The target is a PTS EIIA type-4 domain-containing protein from Sporomusaceae.

Target sequence: MIAVVIGSHGHFSQEILKSCEMVCGGRENVAAVTFDAGESADALVDKYRAVLKRLDLKDGVIFITDLFAGSPYNAACRLSLEMENAGIVAGLNMPMLLEILSSPALTLEDAKQVAQRVGKEGIRAFEPISTDDSDKEEL

Starting nanobody, numbered sequentially along the chain: QVQLQESGGGLVQPGGSLRLSCAASGSVSNIVNMGWYRQAPGKQREPVAISVNDGGTAYAEPVKGRFTISRDNAQNKVYLQMNSLKPEDTAVYYCWLKQLRSERPSWGQGTQVTVSS

Backbone model:
Amino acid sequence: MIAVVIGSHGHFSQEILKSCEMVCGGRENVAAVTFDAGESADALVDKYRAVLKRLDLKDGVIFITDLFAGSPYNAACRLSLEMENAGIVAGLNMPMLLEILSSPALTLEDAKQVAQRVGKEGIRAFEPISTDDSDKEEL
Amino acid sequence: QVQLQESGGGLVQPGGSLRLSCAASGSVSNIVNMGWYRQAPGKQREPVAISVNDGGTAYAEPVKGRFTISRDNAQNKVYLQMNSLKPEDTAVYYCWLKQLRSERPSWGQGTQVTVSS
């Protein structure tokens, strides 16, 4: 199973993981990393390295970060050049994380594609009647 | 639309040095990452170096300690200083950048680096 590292400004990574665990239960090989006020970019890279030592990386790692181009994303980009099998997806939301955590058999390449697709599809406005039959996936 | 132009490639002996340059033009705004990839004959394109928008850098293991990435944000340029070159560094080197609002990176056309006796 791929490793999952969730990186965020503040404690969002920890709290969204708890929220997902309420829905799909616990998952092995997952870690949350915070980027706290006053920490440097290099300190954040070191925090990622510390959690990676506690994870099983044989099938690769996906970094899921809160904000594209933010410090958690940048630190993951830097680490990925030092790693053989790493993927990075920004724009963390609960649909995205739920899908990854509940699908432990995903390869790294499939997880990158699924995260992007499900994360976008999970953002929907209420529409009482759809004008396009292809949108019949409402719950 | 961003256009990228690489320069500084060429033929060099083992142990030699080259400095690659890449100039970005067009609608260049809100750059997230810049960097270099390379592609050797018959191989897939592989990362070489990255510069992120907070000034952080990283290098692929085969080039660590020999290559240095730098950028000039005022001129929208990125550089790759390549020292202690080896025959296995022979490749086409591509500049790339990623902007905040683009879906995909922009790529240059590449510059050939050949390390040979």
């Amino acid at each position: 199973m791929i490793a999952v590292v969730i990186g965020s400004h503040g404690h969002f990574s920890q709290e969204i993981l708890k929220s997902c665990e309420m829905v799909c239960g616990g998952r092995e090989n997952v870690a949350a990393v915070t980027f706290d006020a006053g920490e440097s970019a290099d300190a954040l890279v070191d925090k990622y390295r510390a959690v990676l030592k506690r994870l099983d990386l044989k099938d690769g790692v996906i970094f899921i970060t809160d904000l594209f181009a933010g410090s958690p994303y940048n630190a993951a980009c830097r680490l990925s050049l030092e790693m053989e099998n790493a993927g990075i997806v920004a724009g963390l939301n609960m649909p995205m994380l739920l899908e990854i955590l509940s699908s432990p058999a995903l390869t790294l390449e499939d997880a990158k594609q699924v995260a992007q697709r499900v994360g976008k599809e999970g953002i929907r406005a209420f529409e009482p009647i759809s004008t396009d039959d292809s949108d019949k996936e409402e719950l | 639309q961003v256009q990228l132009q690489e320069s500084g490639g060429g033929l060099v002996q083992p142990g030699g040095s080259l400095r690659l340059s890449c100039a970005a033009s067009g609608s260049v705004s809100n750059i997230v990452n810049m960097g270099w990839y390379r592609q050797a004959p018959g191989k897939q394109r592989e990362p070489v170096a990255i510069s992120v928008n907070d000034g952080g850098t990283a290098y692929a293991e085969p080039v660590k300690g020999r290559f240095t990435i730098s950028r000039d944000n005022a001129q929208n340029k990125v550089y790759l200083q390549m020292n202690s070159l080896k025959p296995e560094d022979t490749a086409v080197y591509y500049c790339w950048l990623k902007q905040l609002r683009s879906e995909r990176p922009s790529w240059g056309q590449g510059t050939q680096v050949t390390v040979s006796s």

All the structures here are predicted, and every verdict on binding is computed from them rather than measured.

If the starting design acquires Y59V, which way does predicted binding move? Upward, most likely. Position 59, in the binder's CDR2, only grazes the target's L81 and E82, whether it holds tyrosine or valine. The changes come elsewhere: the binder's P47 settles against L81, while its V32 leaves the target's F68 and its K64 loses a salt bridge to E82. The smaller side chain may let the nanobody sit differently, but this mixed exchange does not clearly explain the gain. Y59V is carried forward as the running best.

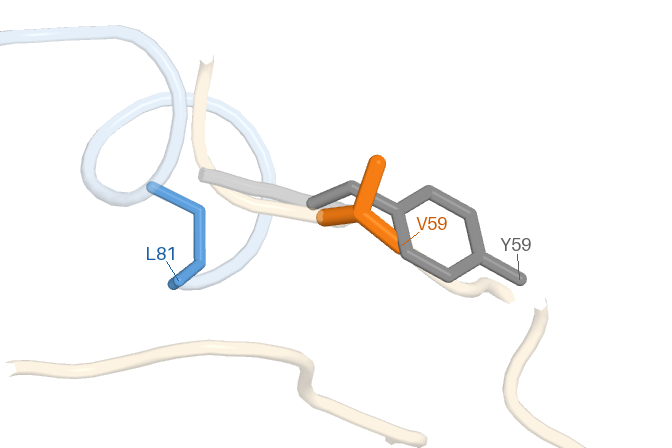
Y59V beside the target's L81, with the old side chain in gray, the new one in orange and target residues in blue. Here and below, any dashes link polar atoms that lie close in one sampled model; the description keeps to bonds found in a majority of the models.

What happens to binding in the V59A variant? It likely stays put. Alanine still brushes the target's L81 but no longer reaches E82. The binder's N53 gains a hydrogen bond to the backbone of the target's A69, and the K64 salt bridge returns, with no net benefit. Either small side chain seems to serve at this peripheral position, and the running best keeps valine.

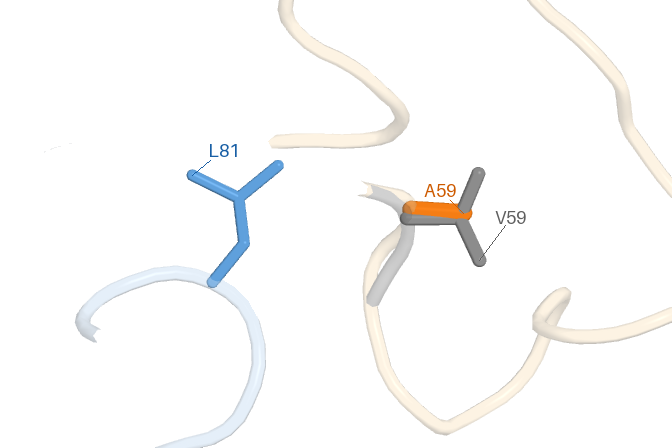
V59A beside the target's L81.

Is the N33Q/T57L variant predicted to bind more strongly than the running best? Yes, more strongly. In CDR1, glutamine at 33 skims the target's Y73, N74 and C77, just as asparagine did. In CDR2, position 57 keeps its hydrogen bond to the target's R78, which uses the binder's backbone and so needs no particular side chain. Farther along, the binder's E61 forms a backbone-to-backbone hydrogen bond with L81, and K64 pairs with E82 again. These additions may account for the gain, but neither substitution is tested alone, so neither can take the credit. Both are carried forward.

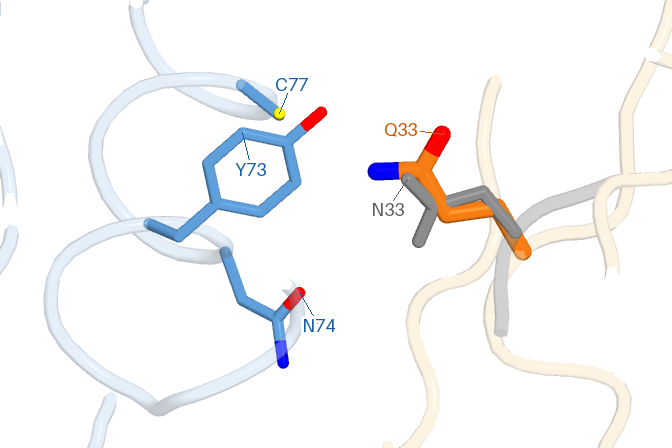
N33Q with the target's Y73, N74 and C77.

Is the expected effect of A58F on binding an increase, a decrease or no change? A large decrease. The alanine at 58, in CDR2, rests against R78 on a target helix. With phenylalanine there, the candidate has no reliably predicted binding pose, so its contacts cannot be read. A likely explanation is that the loop lies too close to the helix to admit an aromatic ring. The substitution is dropped.

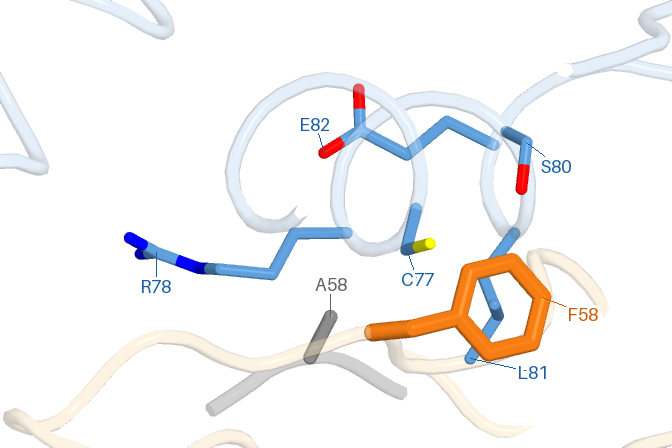
A58F laid onto the earlier design's pose, with the target's C77, R78, S80, L81 and E82.

Suppose the running best takes on K98R: where does predicted binding go? Probably nowhere. Lysine at 98, in CDR3, lies against F68 in a target loop, and arginine does the same. Both offer a long, positively charged side chain that can rest along an aromatic ring. An approach between like charges, the binder's K64 and the target's R49, disappears without a noticeable reward. Lysine stays.

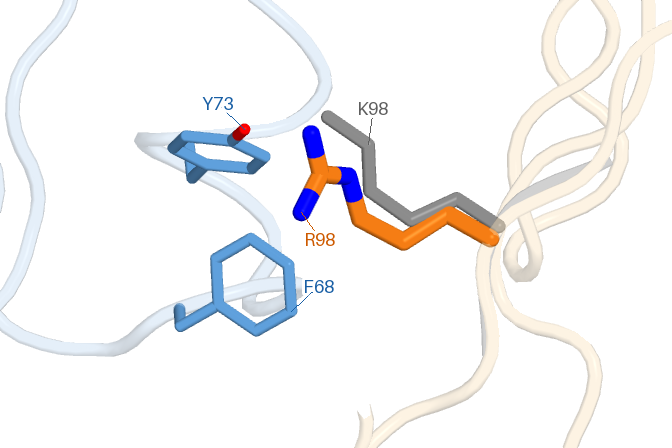
K98R with the target's F68 and Y73.

What becomes of binding in the L100F variant? It likely holds steady. Leucine at 100, also in CDR3, covers the target's F68, and phenylalanine extends that contact to A69. Leucine apparently supplies all the hydrophobic contact that is useful here, and the running best retains it.

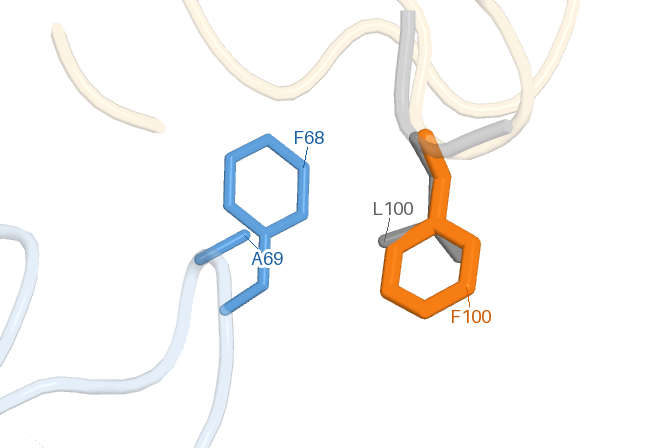
L100F with the target's F68 and A69.

Is the V52Y variant expected to be a stronger binder than the running best? Yes, stronger. Valine at 52, in CDR2, sits against the target's N74 and R78, while tyrosine also reaches C77, spreading its broad ring over a turn of helix. Its neighbors in the binder engage too: N53 hydrogen-bonds to the backbone of A69, and D54 both hydrogen-bonds to S71 and nestles against it. The binder's I50 and E61 give up their contacts with L81, and K64 moves away from R49. The ring plausibly fills space that valine leaves empty and helps seat the loop. V52Y joins the running best.

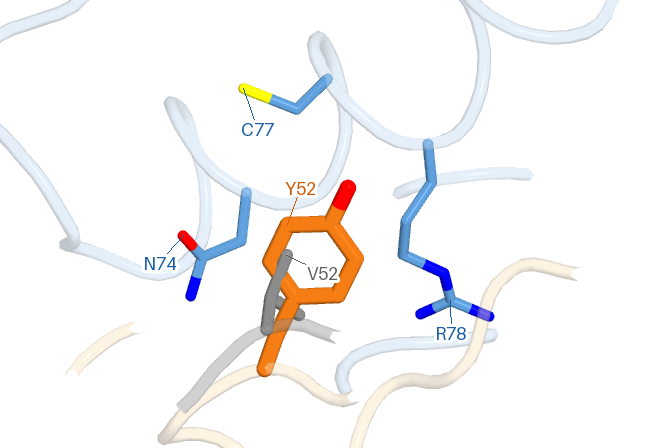
V52Y with the target's N74, C77 and R78.

Should D54G raise binding, lower it or leave it unchanged? It is predicted to lower it sharply. The aspartate at 54, in CDR2, lies snugly against the target's S71 and N74 and hydrogen-bonds to both, as suits a carboxylate facing a hydroxyl and an amide. Glycine has no side chain to do this, and the candidate yields no trustworthy pose. Losing those bonds is the probable cause, though a more flexible loop could contribute. Aspartate stays.

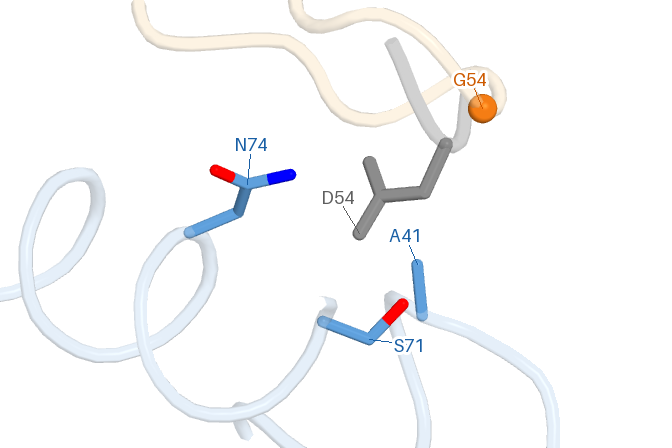
D54G laid onto the earlier design's pose, with the target's A41, S71 and N74.

If N53D is added to the running best, which way does predicted binding shift? Steeply downward. Asparagine at 53, in CDR2, hydrogen-bonds to the target's N74 and to the backbone of A69. Aspartate makes only glancing contact with either, and the binder's D54 also stops pressing against S71 and N74. The two side chains are nearly the same shape, which points to chemistry as the cause: asparagine can donate hydrogen bonds, whereas charged aspartate only accepts them and puts a second negative charge beside D54. The candidate is set aside.

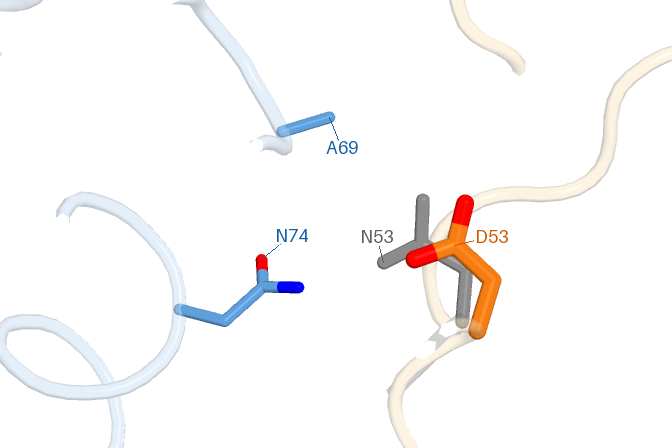
N53D with the target's A69 and N74.

What happens to binding in the A58G variant? It likely goes up. Without its methyl group, position 58 goes from resting on the target's R78 to lightly touching R78 and L81. The binder's E61 regains its backbone hydrogen bond with L81, although K64 again comes near the like-charged R49. Together with the phenylalanine result, this suggests that space is tight here and that glycine lets the backbone settle against the helix. A58G is carried forward.

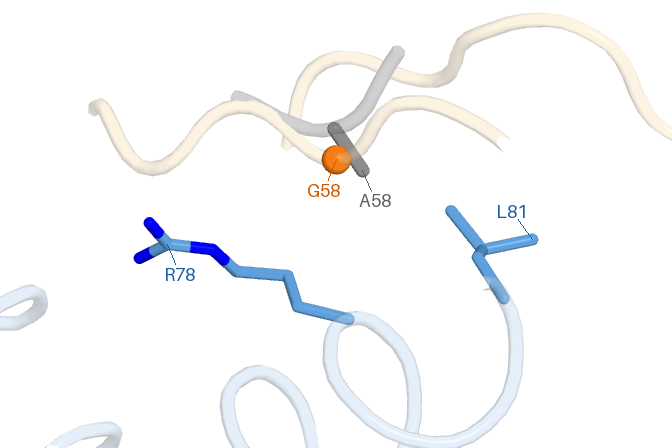
A58G with the target's R78 and L81.

Is the Y52V variant, now with glycine at 58, a stronger predicted binder than the running best? No, it is far weaker. Valine keeps contact with the target's N74 and R78 but falls short of C77. The binder's D54 loses its hydrogen bond to S71 and its close fit against N74. The binder's I50 moves onto R78 and L81, which evidently does not compensate. The reversal supports the idea that the ring helps position the neighboring polar residues, and tyrosine stays.

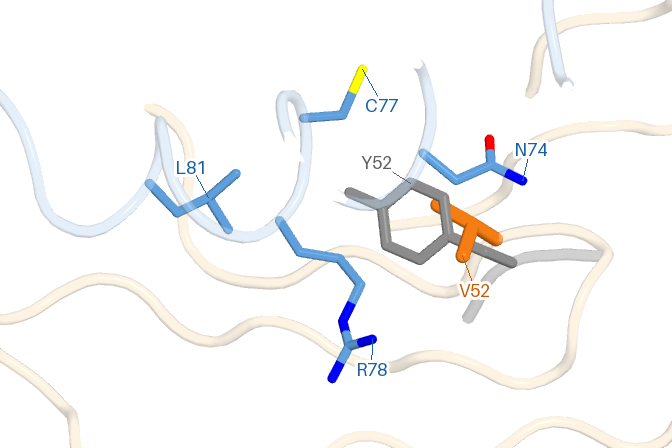
Y52V with the target's N74, C77, R78 and L81.

Does L100Y leave expected binding increased, decreased or unchanged? Essentially unchanged. Like phenylalanine before it, tyrosine touches the target's A69 as well as the F68 that leucine already covers. Its hydroxyl adds no hydrogen bond to the target. This CDR3 position appears to accept various large side chains, and leucine remains.

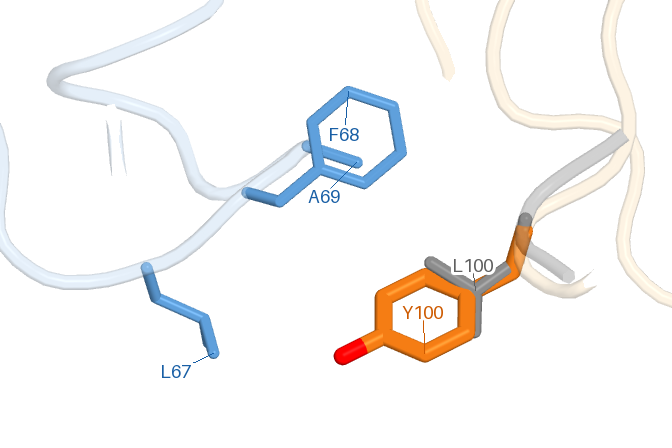
L100Y with the target's L67, F68 and A69.

Were the running best to acquire Y52S, where would predicted binding head? Far downward, most likely. Of the target's N74, C77 and R78, all covered by tyrosine, serine holds only N74. The binder's N53 loses its hydrogen bond to the A69 backbone, and I50 again shifts onto R78 and L81. A hydroxyl without the ring beneath it seems to be no substitute, so the running best is unaltered.

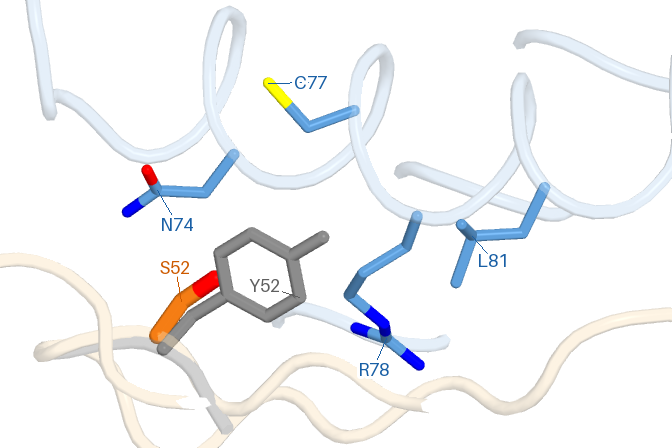
Y52S with the target's N74, C77, R78 and L81.

How does binding fare in the Y52N variant? It likely falls a long way. Asparagine sits against the target's N74 and even hydrogen-bonds to its backbone, but gives up C77 and R78. The binder's N53 again loses its bond to A69, while I50 picks up L81. Valine, serine and asparagine differ in polarity, yet all are smaller than tyrosine and all miss C77, so broad coverage of the helix is probably what matters. Tyrosine is kept.

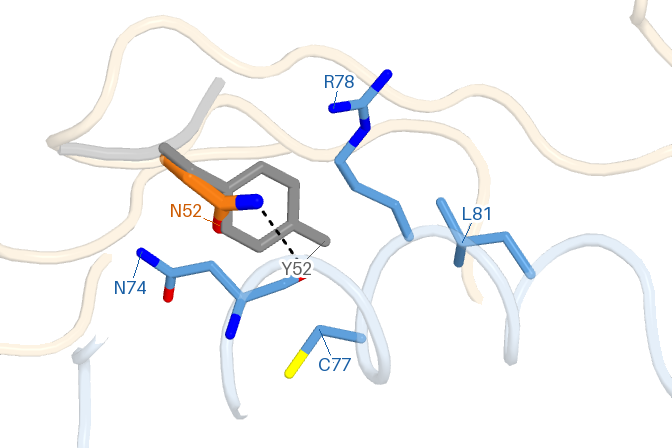
Y52N with the target's N74, C77, R78 and L81.

Is the G56S variant predicted to bind more tightly than the running best? No, about equally. Glycine at 56, in CDR2, hardly meets the target's R78, whereas serine lies against it. There seems to be room for a small side chain but little to gain from one, and glycine stays.

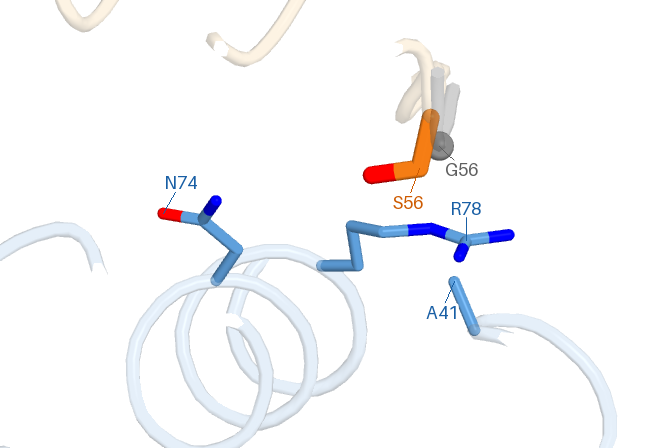
G56S with the target's A41, N74 and R78.

The best design overall combines N33Q/V52Y/T57L/A58G/Y59V. It has a confidently modelled interface and is predicted to bind far better than the starting nanobody.

Final sequence: QVQLQESGGGLVQPGGSLRLSCAASGSVSNIVQMGWYRQAPGKQREPVAISYNDGGLGVAEPVKGRFTISRDNAQNKVYLQMNSLKPEDTAVYYCWLKQLRSERPSWGQGTQVTVSS

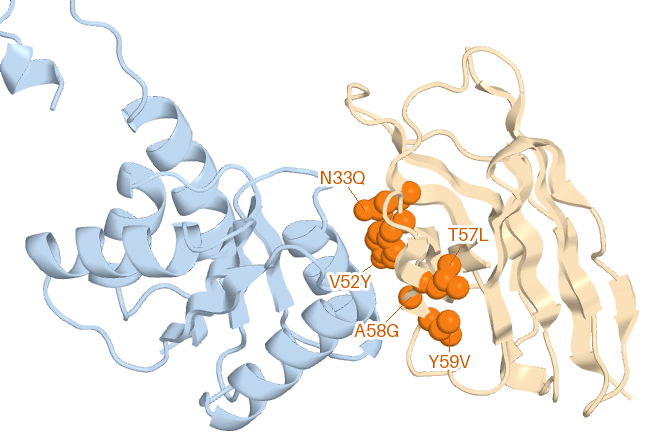
The final complex, with the target in pale blue, the binder in pale orange and the side chains that differ from the start as orange spheres.

For this target, the predictions favor an interface carried by the binder's CDR2. Position 52 needs a broad side chain spanning the target's N74, C77 and R78, and tyrosine is the best of those tried. Beside it, the neutral amide of N53 bonds to the target's A69 backbone and N74, and the carboxylate of D54 bonds to S71 and N74. Glycine is preferred at 58 and a small residue at 59, in a stretch where the binder's backbone meets R78 through position 57 and L81 through position 61. Q33 and L57 are supported only as a pair.

Around the target's F68 the predictions are more permissive, accepting lysine or arginine at the binder's position 98 and leucine, phenylalanine or tyrosine at 100. What they argue against is shrinking 52, placing a negative charge at 53, stripping the side chain from 54 or adding bulk at 58.